# Reading the Phe84 face: how a two-helix binder meets an Xcc1710-like domain

What should a small protein do with a phenylalanine that sits on a target's helix, open to a partner and ringed by charged neighbors? The target is the Xcc1710-like domain-containing protein from Woeseia.

Target sequence: MKFTRDNHTHLSIRRIERGALTIGEETFTESIALTSDTLLRDWPELAVDQLDLNALQRLLDEKPEVIVLGTGWQHQFAPRELMFDLARRGIGLETMDTPAACRTFNILVGEGRRPAALLLID

That phenylalanine is Phe84. On the same helix stretch lie the target's Arg80, Glu81, Met83, Ala87 and Arg88. Beside them run the strand residues Gly92, Leu93 and Glu94, and further out are Ile107, Leu108, Glu111 and Arg113. The site therefore mixes greasy patches with charges of both signs.

The binder is a 70-residue minibinder that meets this face with two helices.

Starting sequence: NSEAREREKEEVRRLFERYAEKYRYLKRSGKATPTQLRLVKSLLRQLYRYAVEDLGVDPEEFREVMRELQ

Modelled complex:
């Protein structure tokens, strides 16, 4: 193995284009989720206003401090009950358009925090 | 039912207090970044809206903390 795995190797969003995100060396045109260490693929179509804990279970399994939800290139509102359900588990929910979510995720990772992001690409 | 409603009110009060303590700690410590402070303030505002608008808690219960977020 020619690479060491340590906490200096983090996933970040390198390019933000309408309809596409580049994470590491890979470009995504379908919705994608990630933490600093893990890329979570294969997200079915999500209705932001219908999201619940079950829809986010794969992110909850990563035990993030905060979930940054990118709702696409137009801002949408997640259910307030989802925010409350996450807060009960000690997890913050921040909802914003996908470009803003990407920038926020990168900042938090760079600060040594443990964000998770779910980034809708519409 | 009103019993479930009252339990939810108490839970949101506890959560709000917990995050208010976190906000005050972060602000006083000098270690928080602008992004961390923004996110905790956002969470407090979201809990406030839920408590008042969805559960009917008296907004006066949160007044001191909400003023601190200005």
């Amino acid at each position: 193995m020619k690479f060491t795995r340590d906490n200096h190797t983090h996933l970040s969003i390198r390019r933000i284009e309408r309809g596409a995100l580049t994470i590491g060396e890979e470009t995504f045109t379908e919705s994608i989720a990630l933490t600093s260490d893990t890329l979570l693929r294969d997200w079915p179509e999500l209705a932001v206003d219908q999201l619940d804990l079950n829809a986010l279970q794969r992110l909850l399994d990563e035990k993030p401090e905060v979930i940054v939800l990118g709702t696409g290139w137009q801002h949408q509102f997640a259910p307030r009950e989802l925010m409350f359900d996450l807060a009960r588990r000690g997890i913050g929910l921040e909802t914003m358009d996908t470009p803003a979510a990407c920038r926020t995720f990168n900042i938090l990772v760079g600060e040594g925090r443990r964000p998770a992001a779910l980034l809708l690409i519409d | 039912n009103s019993e479930a409603r009252e339990r939810e009110k108490e839970e949101v009060r506890r959560l709000f207090e917990r995050y208010a303590e976190k906000y005050r700690y972060l602000k006083r410590s000098g270690k928080a970044t602008p992004t961390q402070l923004r996110l905790v303030k956002s969470l407090l505002r979201q809990l406030y809206r839920y408590a008042v608008e969805d559960l009917g808690v008296d907004p006066e219960e949160f007044r001191e903390v909400m003023r601190e977020l200005q």

Throughout this document, structures and binding effects alike are computed, not measured. The starting design is the first template. A candidate becomes the new template only if its predicted binding is stronger; otherwise its replacements are dropped.

## The Arg113 edge and the Glu81 corner

Problem: On binder helix 2, Gln36 only grazes the target's Glu111 and Arg113, while Leu39 rests against Glu94 and Leu108. What happens with Gln36Tyr and Leu39Met together?

Solution: Predicted binding is weaker, so the template stays. Tyr36 now lies against the target's Arg113, and Met39 keeps both of its old neighbors and adds Val66. The contacts look richer, not poorer, so they do not explain the result.

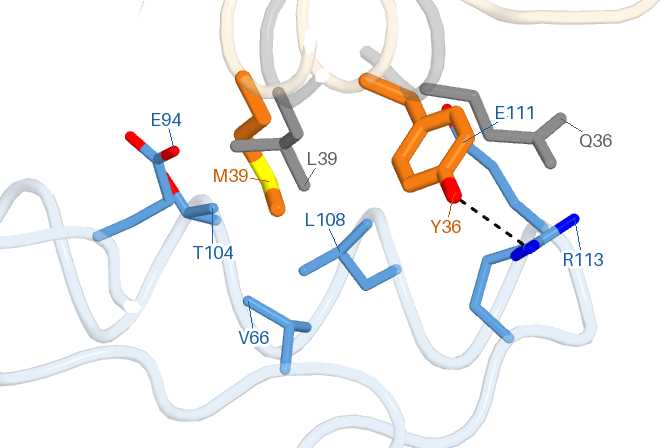
Gln36Tyr and Leu39Met on the binder (old side chains gray, new ones orange) beside the target's Glu94, Leu108 and Arg113 (blue). Here and below, any dashes link polar atoms that lie close in one sampled model; a bond that most other predictions lack is treated as absent in the text.

Problem: Near the start of binder helix 1, Glu8 leans on the target's Phe84, and Lys9 has no steady partner. Consider Glu8Lys with Lys9Gln. Does swapping the charge at position 8 matter?

Solution: Predicted binding is stronger, and both replacements enter the template. Lys8 still touches Phe84 and also forms a salt bridge with the target's Glu81; Gln9 still touches nothing steadily. The new pairing of opposite charges is the likely reason, though the two replacements are not separated.

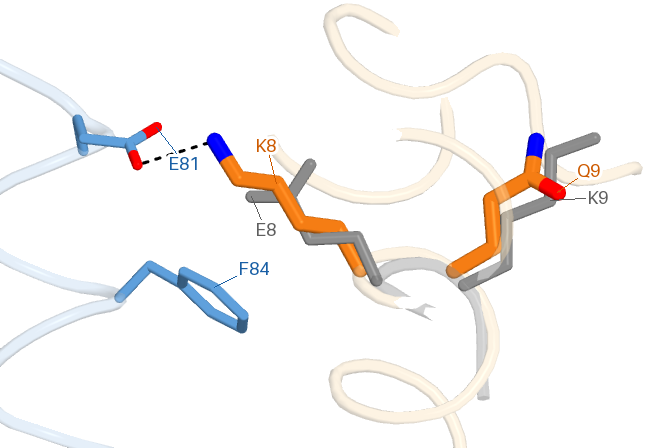
Glu8Lys and Lys9Gln on the binder, with the target's Glu81 and Phe84.

## The Met83 patch on helix 2

Problem: In the template, the binder's Gln36 lies against the target's Arg113, and Leu47 covers part of Met83. The next candidate carries Gln36Arg and Leu47Arg. Can this face take two arginines?

Solution: Predicted binding is much weaker, and the template stands. The model no longer settles on a binding position, so no new contacts can be read. A plausible reason is misplaced positive charge, with one arginine introduced near the target's Arg113 and the other where leucine met nonpolar Met83.

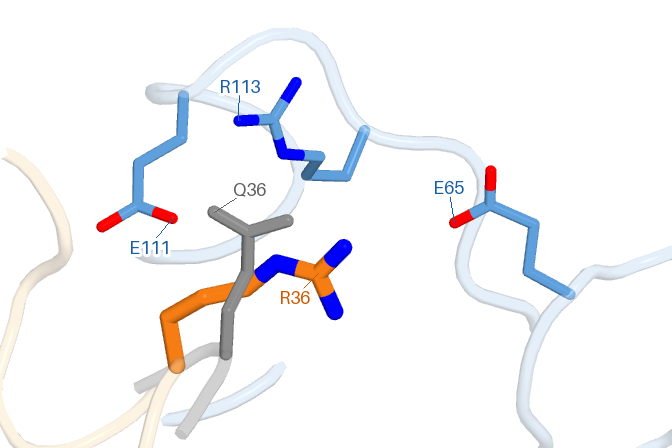
Gln36Arg on the binder, with the target's Glu65, Glu111 and Arg113.

Problem: Leu47 is changed again, this time as Leu47Lys, alongside Tyr50His. The binder's Tyr50 is a busy residue: it lies against the target's Arg80, Glu81, Met83 and Phe84 and hydrogen-bonds to Glu81. Can a histidine stand in for it while a lysine replaces the leucine?

Solution: Once more the prediction loses its hold on a docked arrangement, and predicted binding is much weaker. The template is unchanged. Both replacements put a more polar side chain near Met83, which may be the trouble, but the pair does not show which one matters more.

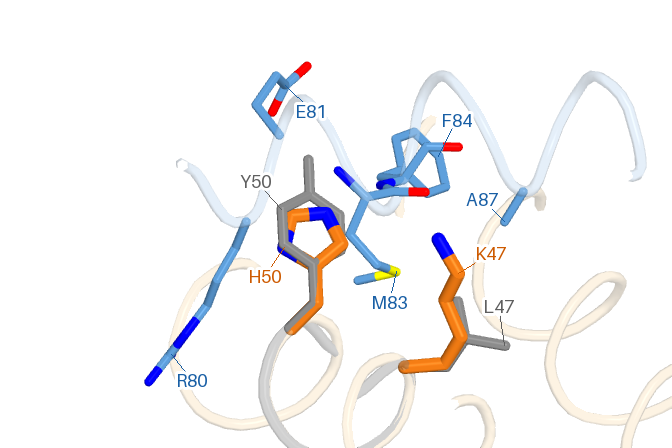
Tyr50His and Leu47Lys, laid onto the earlier design's pose, with the target's Arg80, Glu81, Met83, Phe84 and Ala87.

## From the Leu93 strand to the Ala87 turn

Problem: The binder's Gln46 touches the target's Met83 and hydrogen-bonds to the backbone of Leu93, while Arg18 has no steady contact. Now try Arg18Leu with Gln46Lys. Would a lysine profit from the nearby Glu94?

Solution: Lysine does find the acid, yet predicted binding is weaker and the template remains. Lys46 keeps the contacts glutamine had and adds a salt bridge with the target's Glu94, while Leu18 touches nothing steadily. The contacts leave this result unexplained.

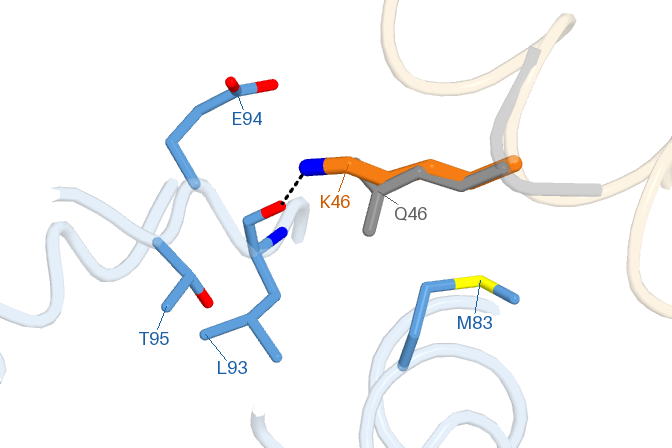
Gln46Lys on the binder, with the target's Met83, Leu93, Glu94 and Thr95.

Problem: The binder's Leu15 lies against the target's Phe84, Ala87 and Arg88, and Tyr50 spans Arg80 to Phe84 with its hydrogen bond to Glu81. Take Leu15Met and Tyr50Trp. Is a larger aromatic ring at position 50 as good as tyrosine?

Solution: Not in this pairing: predicted binding is much weaker, and the template is kept. Trp50 touches only Arg80 and Phe84, Met15 loses Arg88, and the binder's Gln46 loses its hydrogen bond to the backbone of Leu93. The bulkier ring probably fits tyrosine's place poorly, though Leu15Met may share the blame.

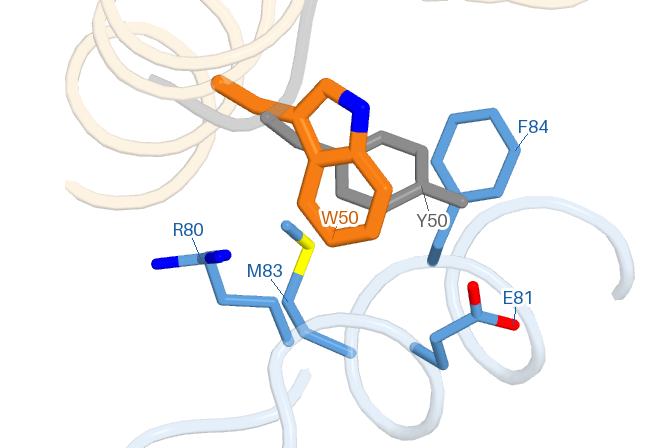
Tyr50Trp on the binder, with the target's Arg80, Glu81, Met83 and Phe84.

Problem: Leu15 is changed again, to valine, together with Tyr19Trp. The binder's Tyr19 only brushes the target's Ala87, Gly90 and Ile91. What might Leu15Val and Tyr19Trp do?

Solution: Predicted binding is stronger, and both replacements join the template. Val15 keeps all of leucine's neighbors. Trp19 lies firmly against Ala87, Gly90 and Ile91 and hydrogen-bonds to the backbone of Ala87. The binder's Leu43 and Leu47 also gain contact with Ala87, and Leu43 with Gly92. Tryptophan's larger aromatic surface likely helps, but no candidate tests it alone.

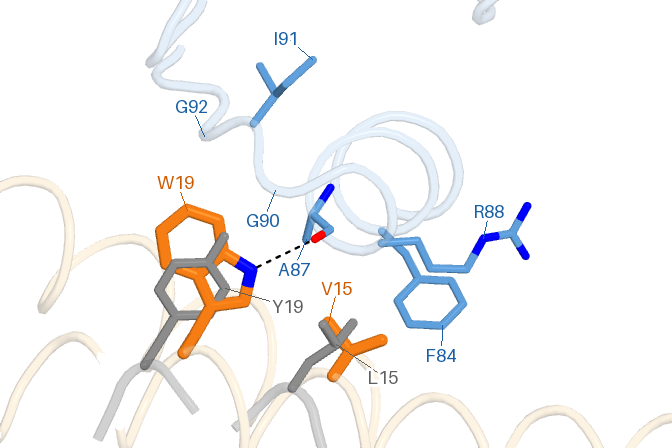
Leu15Val and Tyr19Trp on the binder, with the target's Phe84, Ala87, Arg88, Gly90, Ile91 and Gly92.

## The Ala87 turn and the Arg80 and Arg88 charges

Problem: Consider Trp19Glu with Arg49Trp. Trp19 holds the contacts just described, while the binder's Arg49 sits close to the target's Arg80, two like charges together. How much is lost?

Solution: Predicted binding is essentially unchanged, so the template stays as it is. Glu19 has no steady contact, and Trp49 only skims Arg80. The binder's Arg18 picks up a hydrogen bond to the backbone of Ala87, but Thr35 loses Ile107 and Leu43 loses Met83 and Ala87. The contacts do not explain the even result, which cautions against calling Trp19 indispensable.

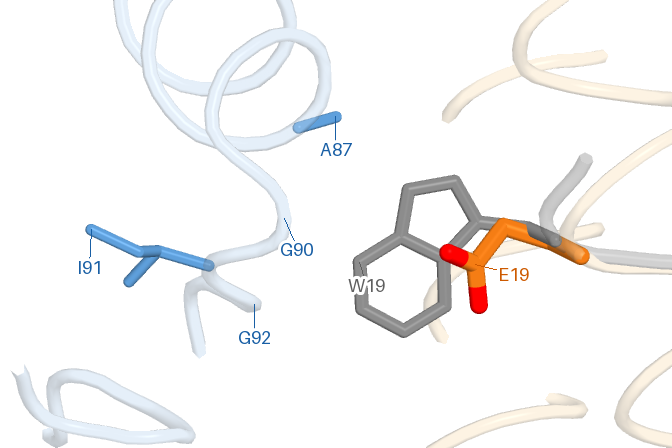
Trp19Glu on the binder, with the target's Ala87, Gly90, Ile91 and Gly92.

Problem: The binder's Glu11 touches the target's Phe84 and Arg88 and forms a salt bridge with Arg88. Arg49 again faces Arg80. What if the candidate carries Glu11Leu and Arg49Gln?

Solution: There is no real change in predicted binding, and the template holds. Leu11 still covers Phe84 and Arg88 but, being uncharged, gives up the salt bridge; Gln49 makes only slight contact with Arg80. Leucine's nonpolar contact may make up for the lost charge pairing.

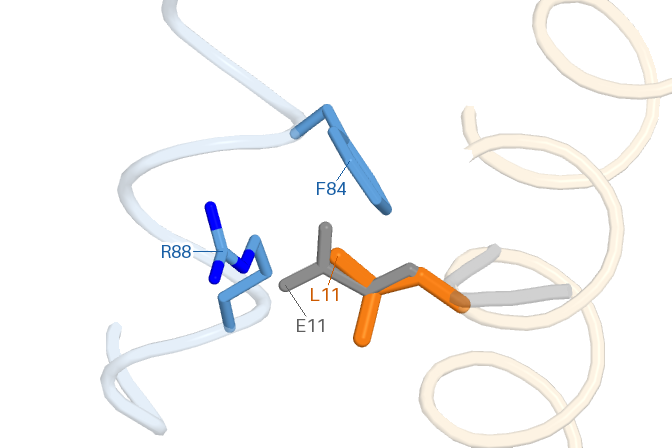
Glu11Leu on the binder, with the target's Phe84 and Arg88.

Problem: In the template the binder's Arg18 hydrogen-bonds to the backbone of the target's Arg88. Arg49 is still beside Arg80. Does Arg18Gln with Arg49Met disturb anything important?

Solution: Predicted binding comes out about level, and the template is retained. Gln18 makes no steady contact, Met49 just reaches Arg80, and the binder's Gln46 loses a hydrogen bond to Glu94. Position 18 may simply contribute little.

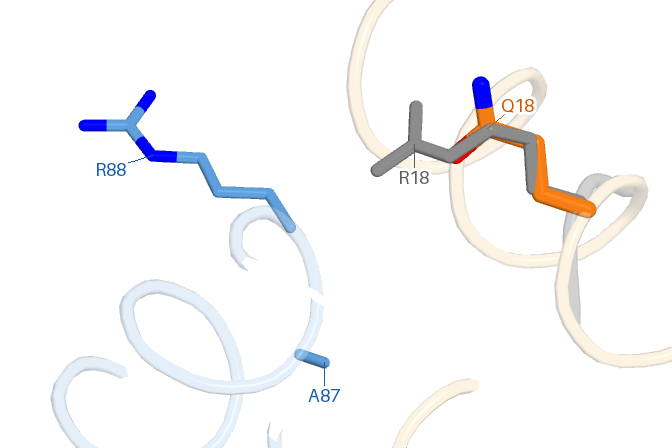
Arg18Gln on the binder, with the target's Ala87 and Arg88.

Problem: Trp19 is replaced again, in Trp19Met, along with Asp54Gln. The binder's Asp54 forms a salt bridge with the target's Arg80. Can methionine and glutamine cover for the pair?

Solution: Predicted binding is weaker, and neither replacement is kept. Met19 finds no steady partner, and Gln54 merely grazes Arg80 and Glu81. Arg18 gains a hydrogen bond to the backbone of Ala87, but Gln36 loses Arg113 and Leu43 loses Ala87 and Gly92. One likely factor is that neutral glutamine cannot form a salt bridge with Arg80.

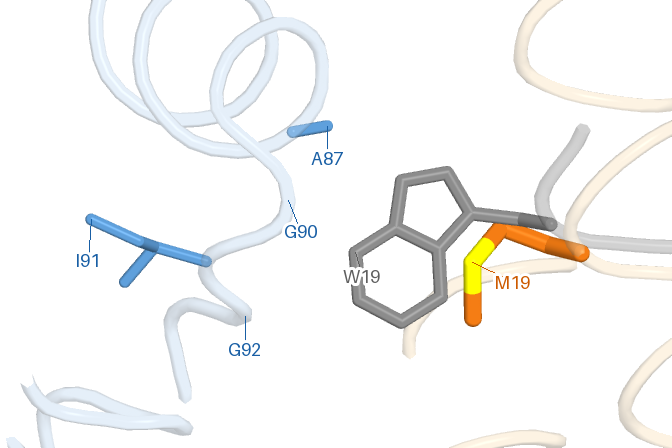
Trp19Met on the binder, with the target's Ala87, Gly90, Ile91 and Gly92.

## The Leu108 and Glu94 side

Problem: Glu11Gln removes the charge that pairs with the target's Arg88. Leu39Gln changes the leucine resting against Glu94 and Leu108. Which matters more, if either does?

Solution: Predicted binding is much weaker, with no dependable docked arrangement to inspect, so the template stays. Suspicion falls on position 39, where a polar side chain replaces a greasy one near Leu108, since losing the charge at position 11 made no difference in the leucine candidate. That remains an inference.

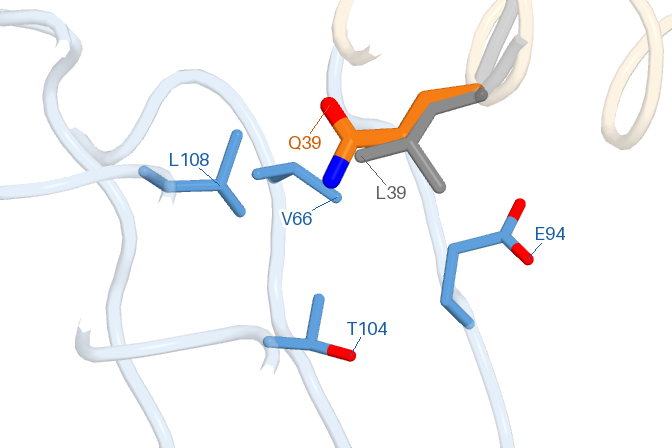
Leu39Gln, laid onto the earlier design's pose, with the target's Val66, Glu94, Thr104 and Leu108.

Problem: How small can position 11 go? This candidate has Glu11Ala, which trims the side chain facing Phe84 and Arg88, and Arg49Lys, which keeps a positive charge near Arg80.

Solution: Predicted binding is practically the same, and the template is not replaced. Ala11 only just meets Phe84, Lys49 lightly touches Arg80, and the binder's Tyr50 loses its hydrogen bond to Glu81. The salt bridge to Arg88 seems to carry little predicted weight here, unless the change at position 49 hides a cost.

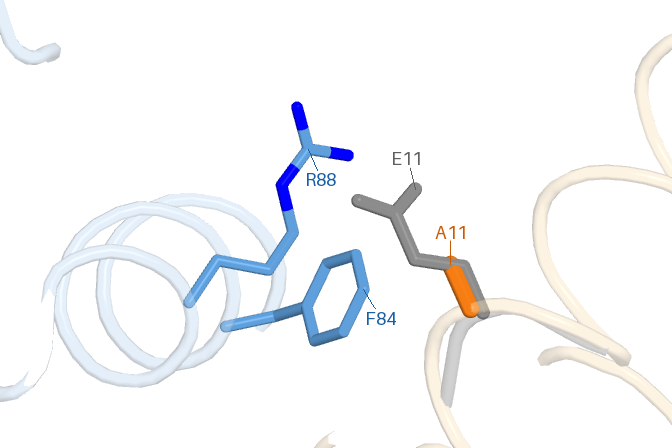
Glu11Ala on the binder, with the target's Phe84 and Arg88.

Problem: Next come Trp19Thr and Gln46Val. The binder's Gln46 touches Met83 and hydrogen-bonds to both the backbone of Leu93 and Glu94. Trp19 covers the Ala87 turn. Will smaller side chains do?

Solution: Predicted binding is much weaker, and the template survives. The whole binder shifts on the target. Thr19 has no steady contact and Val46 keeps only Met83; elsewhere, Thr35 loses its hydrogen bond to Glu111, Gln36 loses Arg113 and Leu43 loses Met83. Valine's nonpolar side chain cannot replace glutamine's hydrogen bonds, a likely part of the cost.

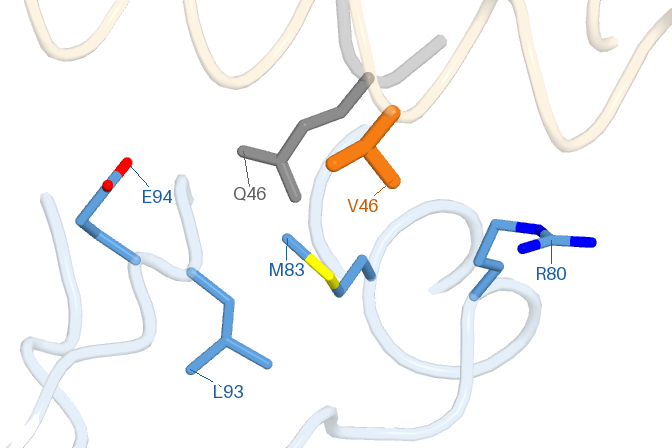
Gln46Val on the binder, with the target's Arg80, Met83, Leu93 and Glu94.

Problem: Leu39Ala shortens the side chain between Glu94 and Leu108, and Asp54Met removes the acid paired with Arg80. Is size or charge missed?

Solution: Predicted binding is weaker, and the template is unaltered. Ala39 reaches only Glu94, while Met54 lies against Arg80 without a salt bridge. The binder's Ser42 and Gln46 lose hydrogen bonds to Glu94, and Leu43 loses Gly92. Alanine is probably too small to fill leucine's place, but the lost acid could matter too.

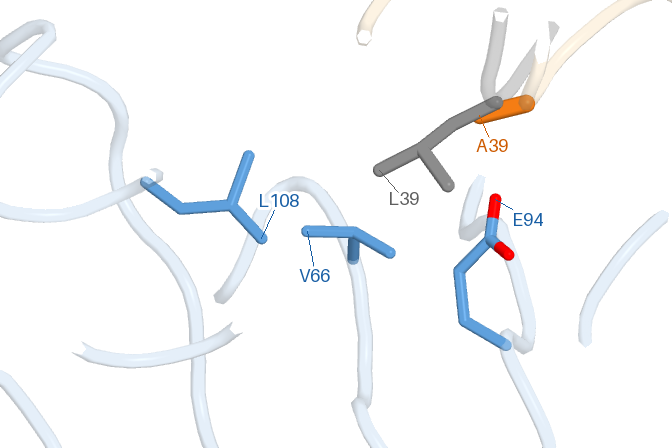
Leu39Ala on the binder, with the target's Val66, Glu94 and Leu108.

## Between the two patches

Problem: The binder's Leu43 sits against the target's Met83, Ala87 and Gly92, and Asp54 pairs with Arg80. What do Leu43Phe and Asp54Ser change?

Solution: Predicted binding barely moves, so the template carries on. Phe43 keeps every leucine contact and adds Leu93, and Ser54 hydrogen-bonds to Arg80. Trp19 gains Gly92 and Glu53 leans on Arg80, while Leu47 loses Ala87. Phenylalanine is also nonpolar, which plausibly lets it serve here.

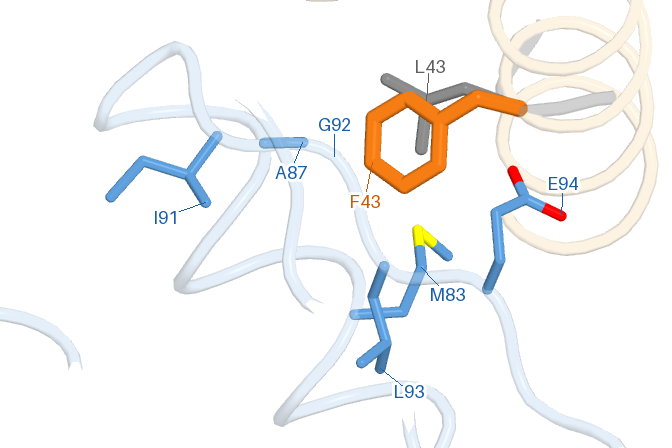
Leu43Phe on the binder, with the target's Met83, Ala87, Ile91, Gly92, Leu93 and Glu94.

Problem: Tyr50Val removes the ring that spans Arg80, Glu81, Met83 and Phe84, along with its hydrogen bond to Glu81. Asp54Gln removes the acid beside it. Can the helix hold on?

Solution: Predicted binding is much weaker, the binding position becomes uncertain, and the template stays put. Valine is far smaller than tyrosine and has no aromatic ring, so it probably leaves much of this surface uncovered, although Asp54Gln may add to the damage.

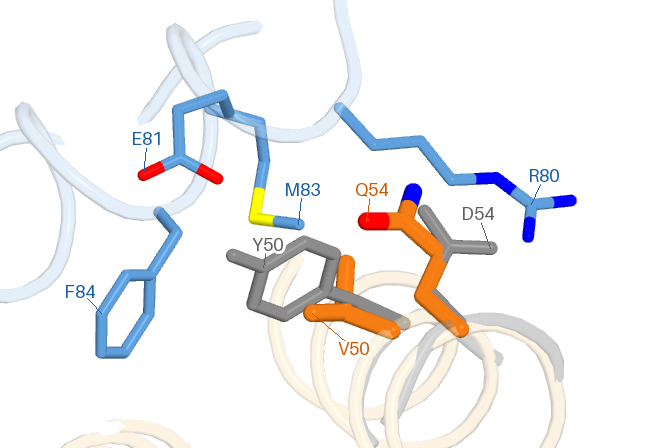
Tyr50Val and Asp54Gln, laid onto the earlier design's pose, with the target's Arg80, Glu81, Met83 and Phe84.

Problem: Glu11Lys reverses the charge facing the target's Arg88. Leu39Arg places a positive charge near Glu94 and Leu108. Could the second make up for the first?

Solution: Predicted binding is weaker, and the template is unchanged. Arg39 keeps leucine's neighbors and gains a salt bridge with Glu94, but Lys11 now sits near Arg88 with a like charge. Thr33 loses its contacts with Glu111, and Thr35 loses Ile107. Repulsion at Arg88 may contribute.

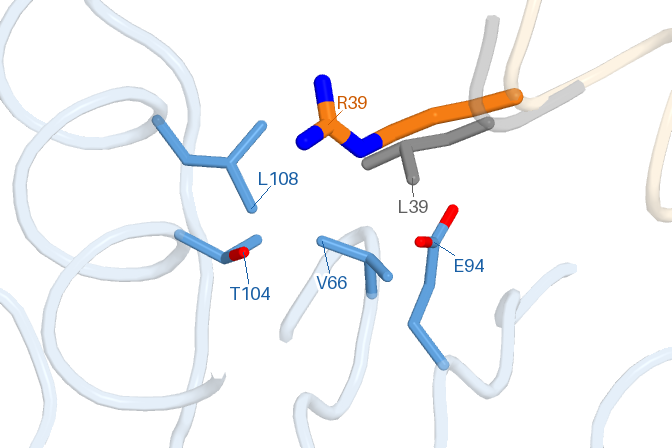
Leu39Arg on the binder, with the target's Val66, Glu94, Thr104 and Leu108.

## The whole interface

The best design is the template carrying Glu8Lys, Lys9Gln, Leu15Val and Tyr19Trp. Its predicted binding is much stronger than that of the starting design, and its modelled interface is confident.

Final sequence: NSEARERKQEEVRRVFERWAEKYRYLKRSGKATPTQLRLVKSLLRQLYRYAVEDLGVDPEEFREVMRELQ

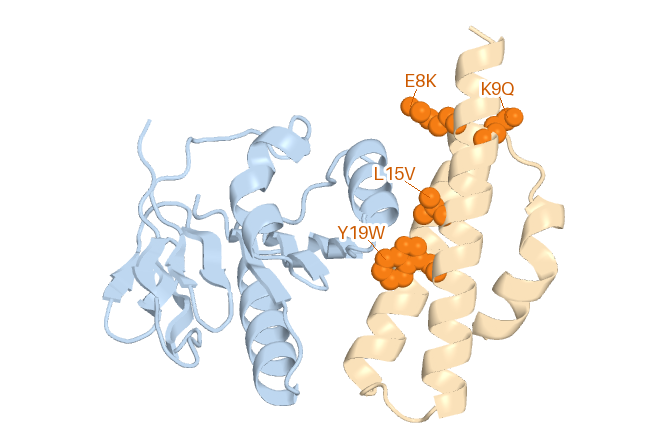
The whole final complex, target pale blue and binder pale orange, with the side chains that differ from the start as orange spheres.

## What this target wants from a binder

The predictions favor a greasy core on binder helix 2. Position 50 wants tyrosine: histidine, tryptophan and valine all come with much weaker predicted binding, though always in company. Position 47 favors leucine against Met83, and neither arginine nor lysine is tolerated in the pairs tried. Position 39 also favors leucine, since methionine, glutamine, alanine and arginine all accompany a loss. Position 43 seems to accept either leucine or phenylalanine.

Around that core, polar residues need matching. Glutamine suits position 46 better than lysine or valine in the pairs tried, and its hydrogen bonds to the Leu93 backbone and Glu94 are a reasonable explanation for valine's cost, not for lysine's. At position 54, aspartate pairs with Arg80; serine appears acceptable, while glutamine and methionine appear only in weaker candidates.

On helix 1, lysine at position 8 is favored opposite Glu81, and valine at 15 with tryptophan at 19 is favored as a pair. The tryptophan is useful but not proven essential, since the glutamate candidate holds level. Position 11 tolerates leucine or alanine, but lysine there faces Arg88 with a like charge. Position 49 is permissive: tryptophan, glutamine, methionine and lysine all leave predicted binding about level.

What should be avoided? Chiefly, charge set against Met83, a small or polar side chain near Leu108, and loss of the tyrosine over Phe84. A new salt bridge is no guarantee either: those gained with Glu94 at positions 46 and 39 both come with weaker predicted binding.